Side-chain swaps in a minibinder against a CENP-V/GFA domain-containing protein

The target was a CENP-V/GFA domain-containing protein from Cutaneotrichosporon.

Target sequence: MVRTGGCYCQAIRYELSDDNARDFSVCYCEGCKYASSSHTMNLRTESDKITITKGTPKVYLDTKTLSGKPMERKFCGDCGVALWSEPAALPGKAFLKVGTLDDKSGLNILVEVFCSNALRPYEPMPKGKHPQLTLGAGSAEFEH

Starting binder sequence: MKIEFDARFYKGDINLEIIAEREGDIAHLTFTDVDTGNRYSFSVPYDGTIDVEEALEHVRDKFPNYTEEELREILETAAEVMRIYF

All structures and effects on binding described here were inferred by computation, and none was measured.

Variant 1. F5Y in the binder's first strand and Y85V in its second helix left the ranking about the same. Y5 kept the phenylalanine's contact with target F114 and added V113. V85 still lay against target F114 but lost the backbone hydrogen bond that Y85 had made with S67. The gain and loss may have offset each other. The starting design remained the baseline, the best design so far.

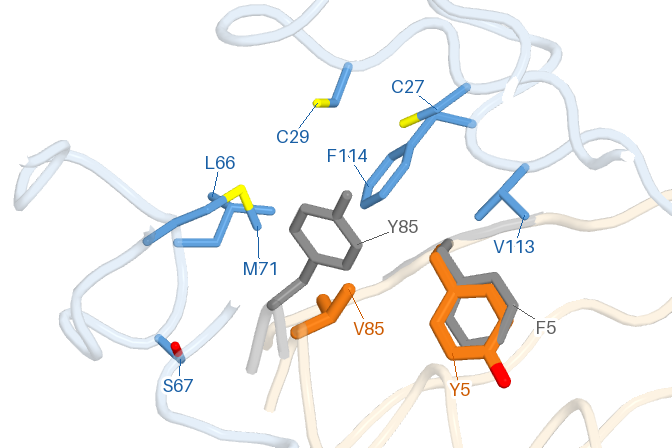
Binder swaps F5Y and Y85V with target L66, S67, V113 and F114, showing old side chains in gray, new ones in orange and target residues in blue. Dashes in these pictures mark polar contacts in a single prediction; a bond that most other predictions lack is treated as absent in the text.

Variant 2. With Y10R, in the loop after the first strand, the design was expected to be a stronger binder. The tyrosine had packed broadly and hydrogen-bonded to target E112, Y122 and the M125 backbone. Arginine kept the contact with I109 and the backbone bond to L110, and formed a salt bridge with E112. Pairing with that acidic side chain apparently outweighed the lost contacts. Y10R was carried forward.

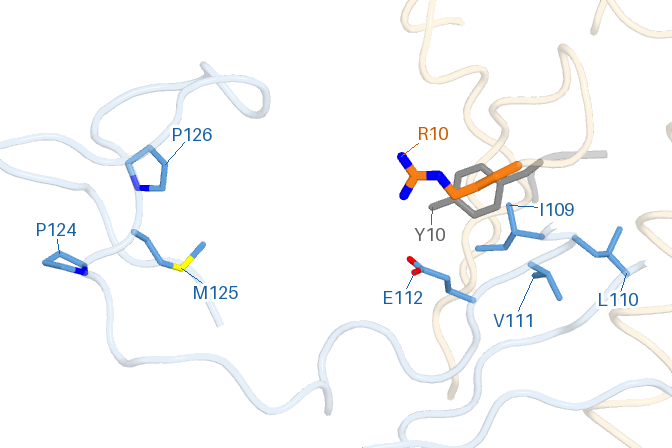
Binder swap Y10R with target I109, L110, E112 and M125.

Variant 3. A7P in the first strand, combined with F86W at the C-terminus, ranked far lower. A7 had rested on target V113, while F86 only grazed S67. The variant could not be placed reliably on the target, so its contacts were unknown. Proline lacks a backbone NH and may have distorted the strand, although its effect was not separated from that of F86W. Neither swap was kept.

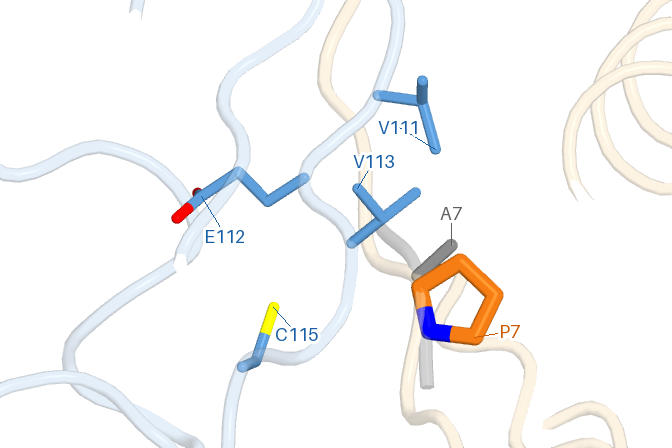
Binder swap A7P with target V111, E112, V113 and C115.

Variant 4. Pairing K11E in the loop with E73Y in the second helix gave what was expected to be a weaker binder. K11 had formed a salt bridge with target D23, and binder E73 had sat near that same negative charge. No dependable model of the new complex emerged. Turning the lysine's attraction into repulsion was a plausible cause, though the tyrosine may have contributed. The baseline stood.

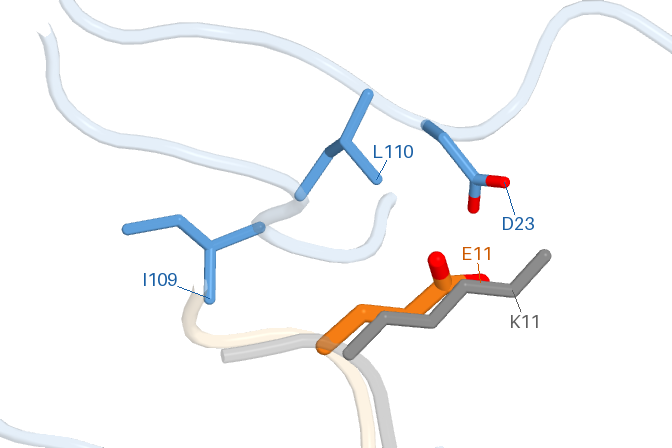
Binder swap K11E with target D23, I109 and L110.

Variant 5. The first-strand swap R8H ranked higher. In the baseline, R8 had offered only a backbone hydrogen bond to target E112. Histidine preserved it, hydrogen-bonded to target Y122 and settled against P124 and L133. Nearby, binder K11 gained a backbone bond to target L110. A ring seemed to suit this patch better than a long, flexible side chain, and R8H joined the baseline.

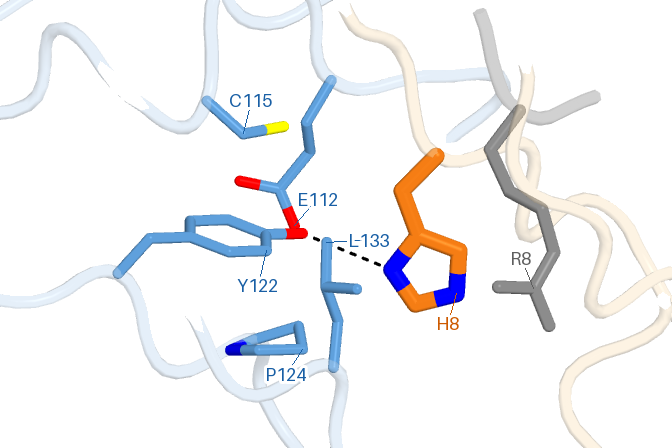
Binder swap R8H with target E112, Y122, P124 and L133.

Variant 6. F9A at the end of the first strand and G12A in the following loop were together expected to make a far weaker binder. F9 had leaned on target V111, whereas G12 had hardly reached K127. The variant's position on the target was too uncertain to interpret. Loss of the ring's hydrophobic surface or of glycine's backbone freedom could have been responsible. Both swaps were dropped.

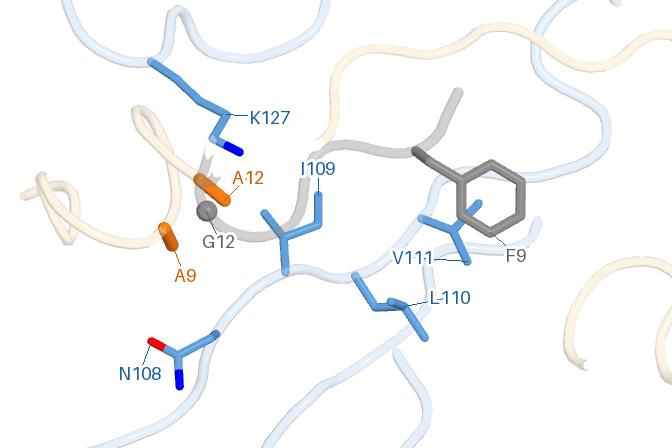
Binder swaps F9A and G12A, laid onto the earlier design's pose, with target L110, V111 and K127.

Variant 7. Two adjacent first-strand swaps, I3L and E4R, moved the design higher in the ranking. I3 had only brushed target L66, but L3 packed against both L66 and S67, and binder Y85 also gained contact with L66. Position 4 stayed at the fringe of the interface. Closer packing around this target loop was a likely explanation, although neither swap was tested alone. Both were retained.

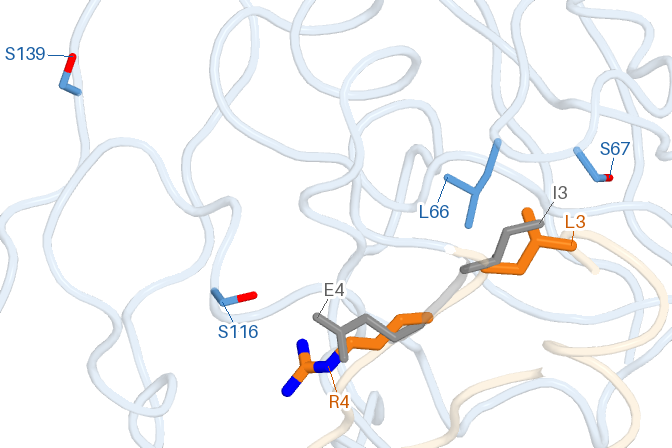
Binder swaps I3L and E4R with target L66, S67 and S116.

Variant 8. I84W, in the second helix, ranked lower than the baseline. Isoleucine had nestled against the hydrophobic target residues P87, L90 and F95. Tryptophan kept L90 but exchanged P87 and F95 for M71 and F114, and its backbone hydrogen-bonded to S67. The large ring probably could not fit where isoleucine had sat, and its new contacts did not compensate. I84 stayed.

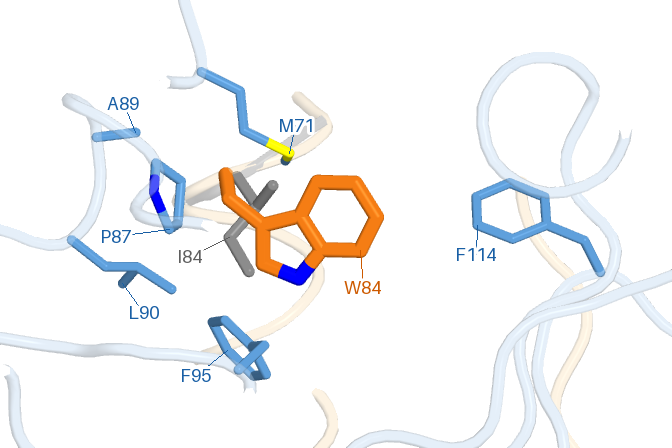
Binder swap I84W with target M71, P87, L90, F95 and F114.

Variant 9. The loop swap Y46F and the helix swap E73A yielded a design expected to be a stronger binder. Y46 had skimmed target K69, and E73 had placed a negative charge near target D23. Neither replacement touched the target consistently, but binder D6 gained a backbone bond to target C115, and binder F86 came to rest on target L66. Relief of charge repulsion may have helped, though Y46F could have shared the credit. Both entered the baseline.

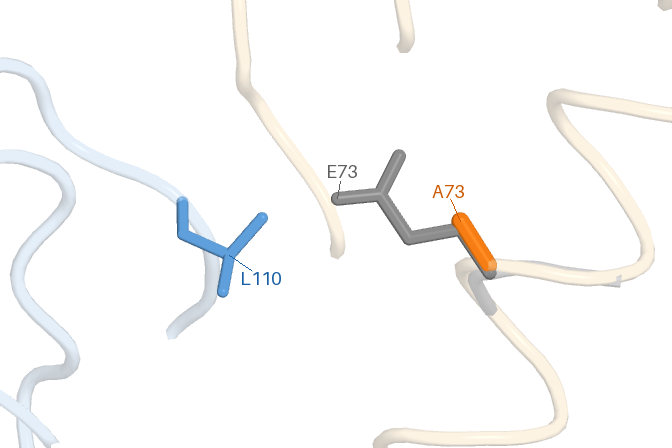
Binder swap E73A with target L110.

Variant 10. With L3N in the strand and I84T in the helix, the design ranked lower. L3 had packed against target L66 and S67, while asparagine made only glancing contact with L66. Threonine held on to target P87 but lost L90 and F95. Both swaps put polar groups where hydrophobic side chains had been, and either loss of packing could have explained the decline. They were discarded.

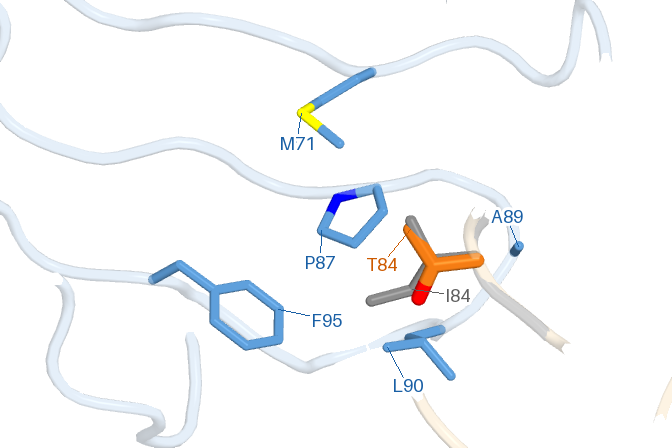
Binder swap I84T with target P87, L90 and F95.

Variant 11. F9L in the strand and F86I at the C-terminus ranked far lower together. L9 still touched target V111, as F9 had. I86 only skirted target L66, S67 and K69, whereas F86 had packed against L66, and binder D6 lost its backbone pairing with target C115. These modest changes did not readily explain so large a drop. The baseline kept both phenylalanines.

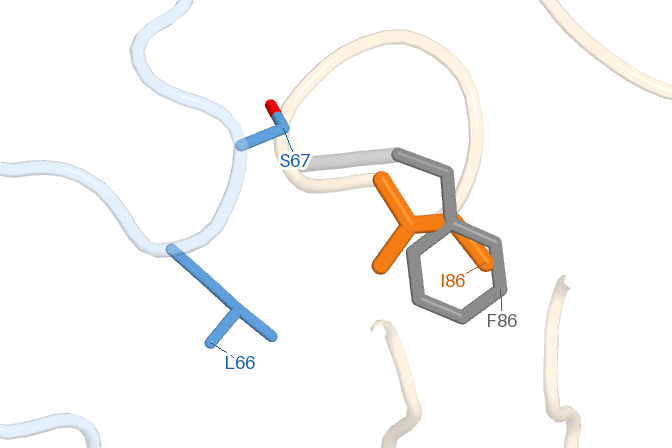
Binder swap F86I with target L66 and S67.

Variant 12. The loop swaps R10Y and D13G were expected to give a weaker binder. The restored tyrosine packed widely and hydrogen-bonded to target E112, Y122 and M125, but the salt bridge to E112 disappeared, as did binder H8's bond to Y122. Position 13 merely traded a faint contact with target K127 for one with H130. The result agreed with variant 2 in favoring arginine, although glycine may also have loosened the loop. Neither swap was adopted.

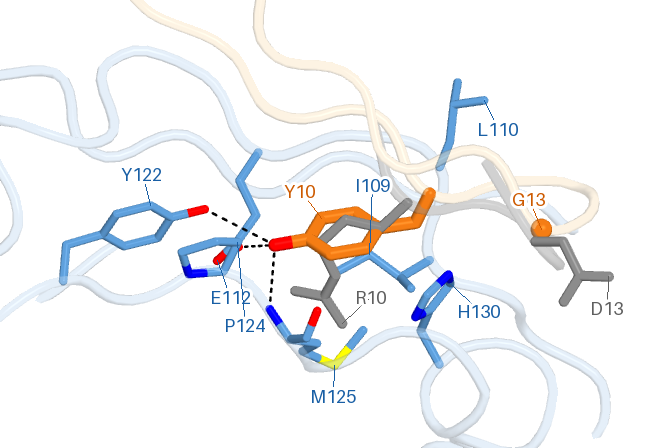
Binder swaps R10Y and D13G with target E112, Y122, M125 and H130.

Variant 13. Combining H8N in the strand with R83F in the helix sent the design far lower in the ranking. N8 kept the backbone bond to target E112 and touched C115, but gave up histidine's contacts with Y122 and P124. F83 reproduced arginine's contacts with target K69, A89 and L90. This pointed toward the missing ring at position 8, without excluding a cost from the lost charge at 83. The baseline was unchanged.

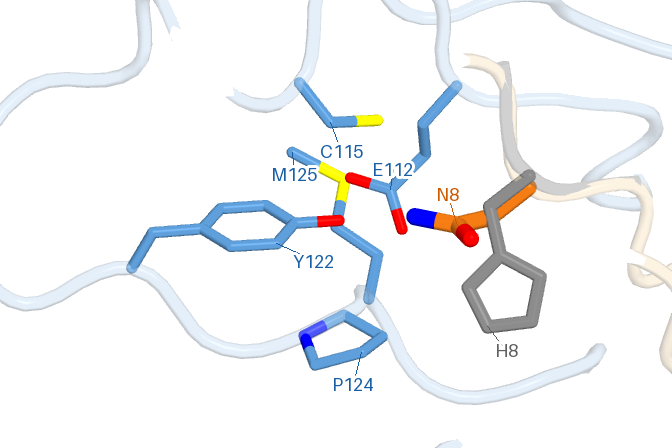
Binder swap H8N with target E112, C115, Y122 and P124.

Variant 14. A7R in the strand and Y85L in the helix produced what was expected to be a far weaker binder. A7 had sat against target V113, and Y85 had covered L66, M71 and F114 while its backbone bonded to S67. The variant had no trustworthy placement on the target. Crowding by arginine and loss of the tyrosine's broad surface were both possible causes. The pair was set aside.

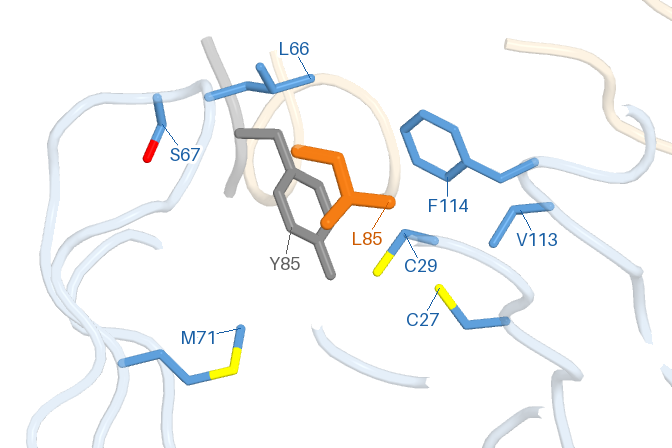
Binder swap Y85L with target L66, S67, M71 and F114.

Variant 15. K11S and N15F, both at loop positions, ranked far lower. K11 had supplied a salt bridge to target D23, along with packing and a backbone bond to L110; serine retained only a faint contact with L110. N15 had been marginally near target K127, and F15 found no lasting partner. As in variant 4, losing the lysine was a plausible cause, but again it was not isolated. Neither swap was carried forward.

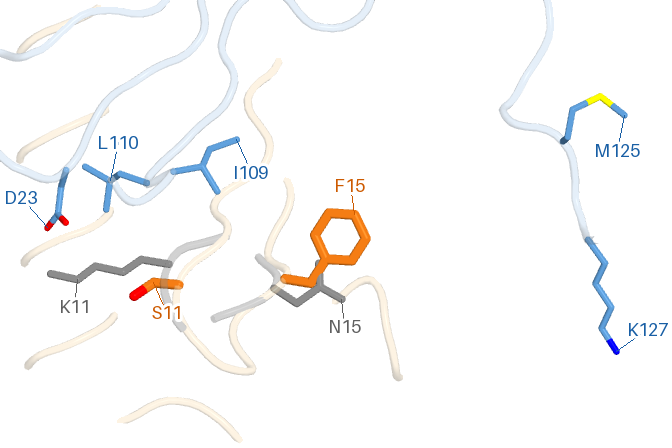
Binder swaps K11S and N15F with target D23, L110 and K127.

Variant 16. On its own, the helix swap I84E was expected to make a far weaker binder. Glutamate touched the same target residues as isoleucine, P87, L90 and F95, so the likely penalty was a charge drawn out of water into hydrophobic surroundings. Farther away, binder H8 lost its contacts with target Y122, and binder L3 came off target S67. Isoleucine remained in the baseline.

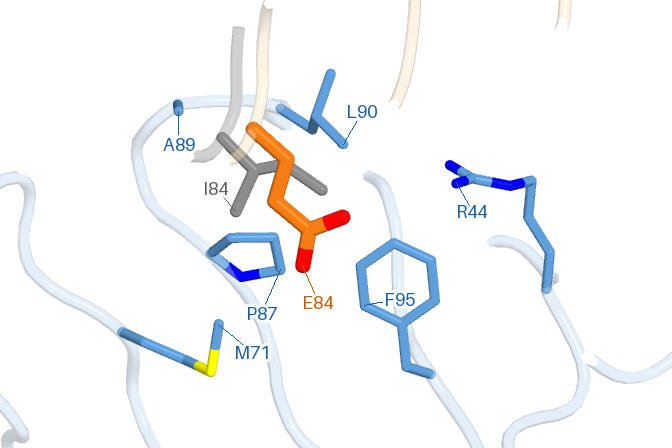
Binder swap I84E with target P87, L90 and F95.

Variant 17. F86L, at the C-terminus, ranked about level with the baseline. Phenylalanine's packing against target L66 gave way to light contacts with L66, S67 and K69, suggesting that the terminal ring was dispensable. That cast suspicion on F9L in variant 11, although isoleucine and leucine need not behave alike at position 86. The swap was not kept.

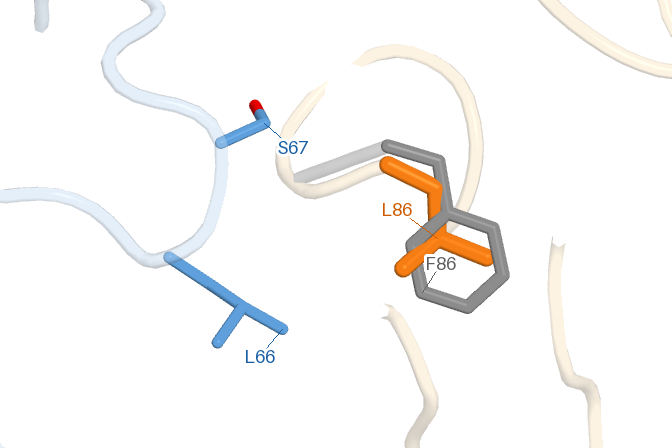
Binder swap F86L with target L66 and S67.

Variant 18. With H8W in the first strand, the design was expected to bind about as well as the baseline. Tryptophan preserved the backbone bond to target E112 and the packing against Y122 and P124, but lacked histidine's hydrogen bond to Y122. Taken with the arginine and asparagine results, this suggested that an aromatic ring mattered more than that particular bond. H8 stayed.

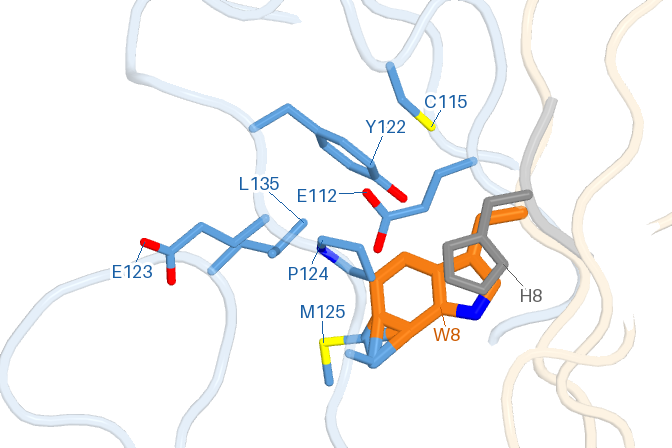
Binder swap H8W with target E112, Y122 and P124.

Variant 19. The strand swap F9Y made no appreciable difference to the ranking. Tyrosine retained the contact with target V111 and also reached L110, while binder T77 gained contact with V111. The site appeared to tolerate a hydroxyl on the ring without benefiting from it, and the baseline kept F9.

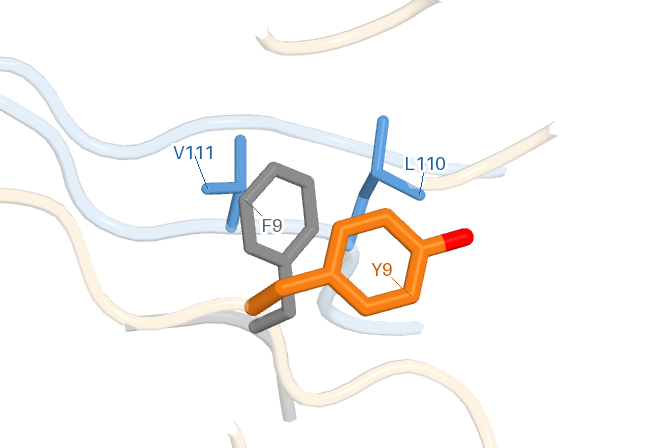
Binder swap F9Y with target L110 and V111.

The best design overall was variant 9, which carried I3L, E4R, R8H, Y10R, Y46F and E73A. It ranked far higher than the starting design, and its interface was predicted with confidence.

Final binder sequence: MKLRFDAHFRKGDINLEIIAEREGDIAHLTFTDVDTGNRYSFSVPFDGTIDVEEALEHVRDKFPNYTEEELRAILETAAEVMRIYF

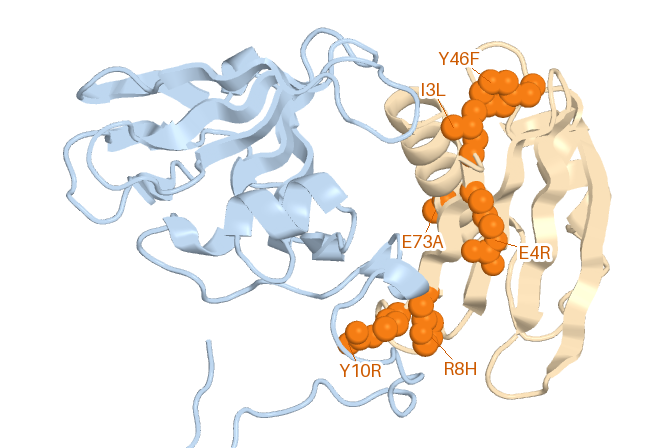
The whole final complex, with the target in pale blue, the binder in pale orange and side chains that differ from the start as orange spheres.

The predictions favored a binder whose first strand and following loop paired with the target backbone between L110 and C115, through binder D6, H8, R10 and K11. Along that strand, they favored leucine at 3 against target L66, a small alanine at 7 against V113, and aromatic rings at 5 against F114, at 8 against Y122 and P124, and at 9 against V111. In the loop, they favored positive charges, with binder R10 facing target E112 and binder K11 facing target D23. Binder D35 and E80 made salt bridges to target K127 and R44, respectively, but were never varied.

On the second helix, the predictions favored a medium-sized hydrophobic side chain at 84, where isoleucine met target P87, L90 and F95. Binder Y85 packed against target L66, M71 and F114, although valine was tolerated alongside F5Y, and position 86 accepted leucine. The clearest things to avoid were a negative charge or a bulky ring at 84. Paired swaps also argued, less conclusively, against an acidic residue near target D23, proline or arginine at binder position 7, loss of the rings at 8 and 9, and removal of the lysine at 11.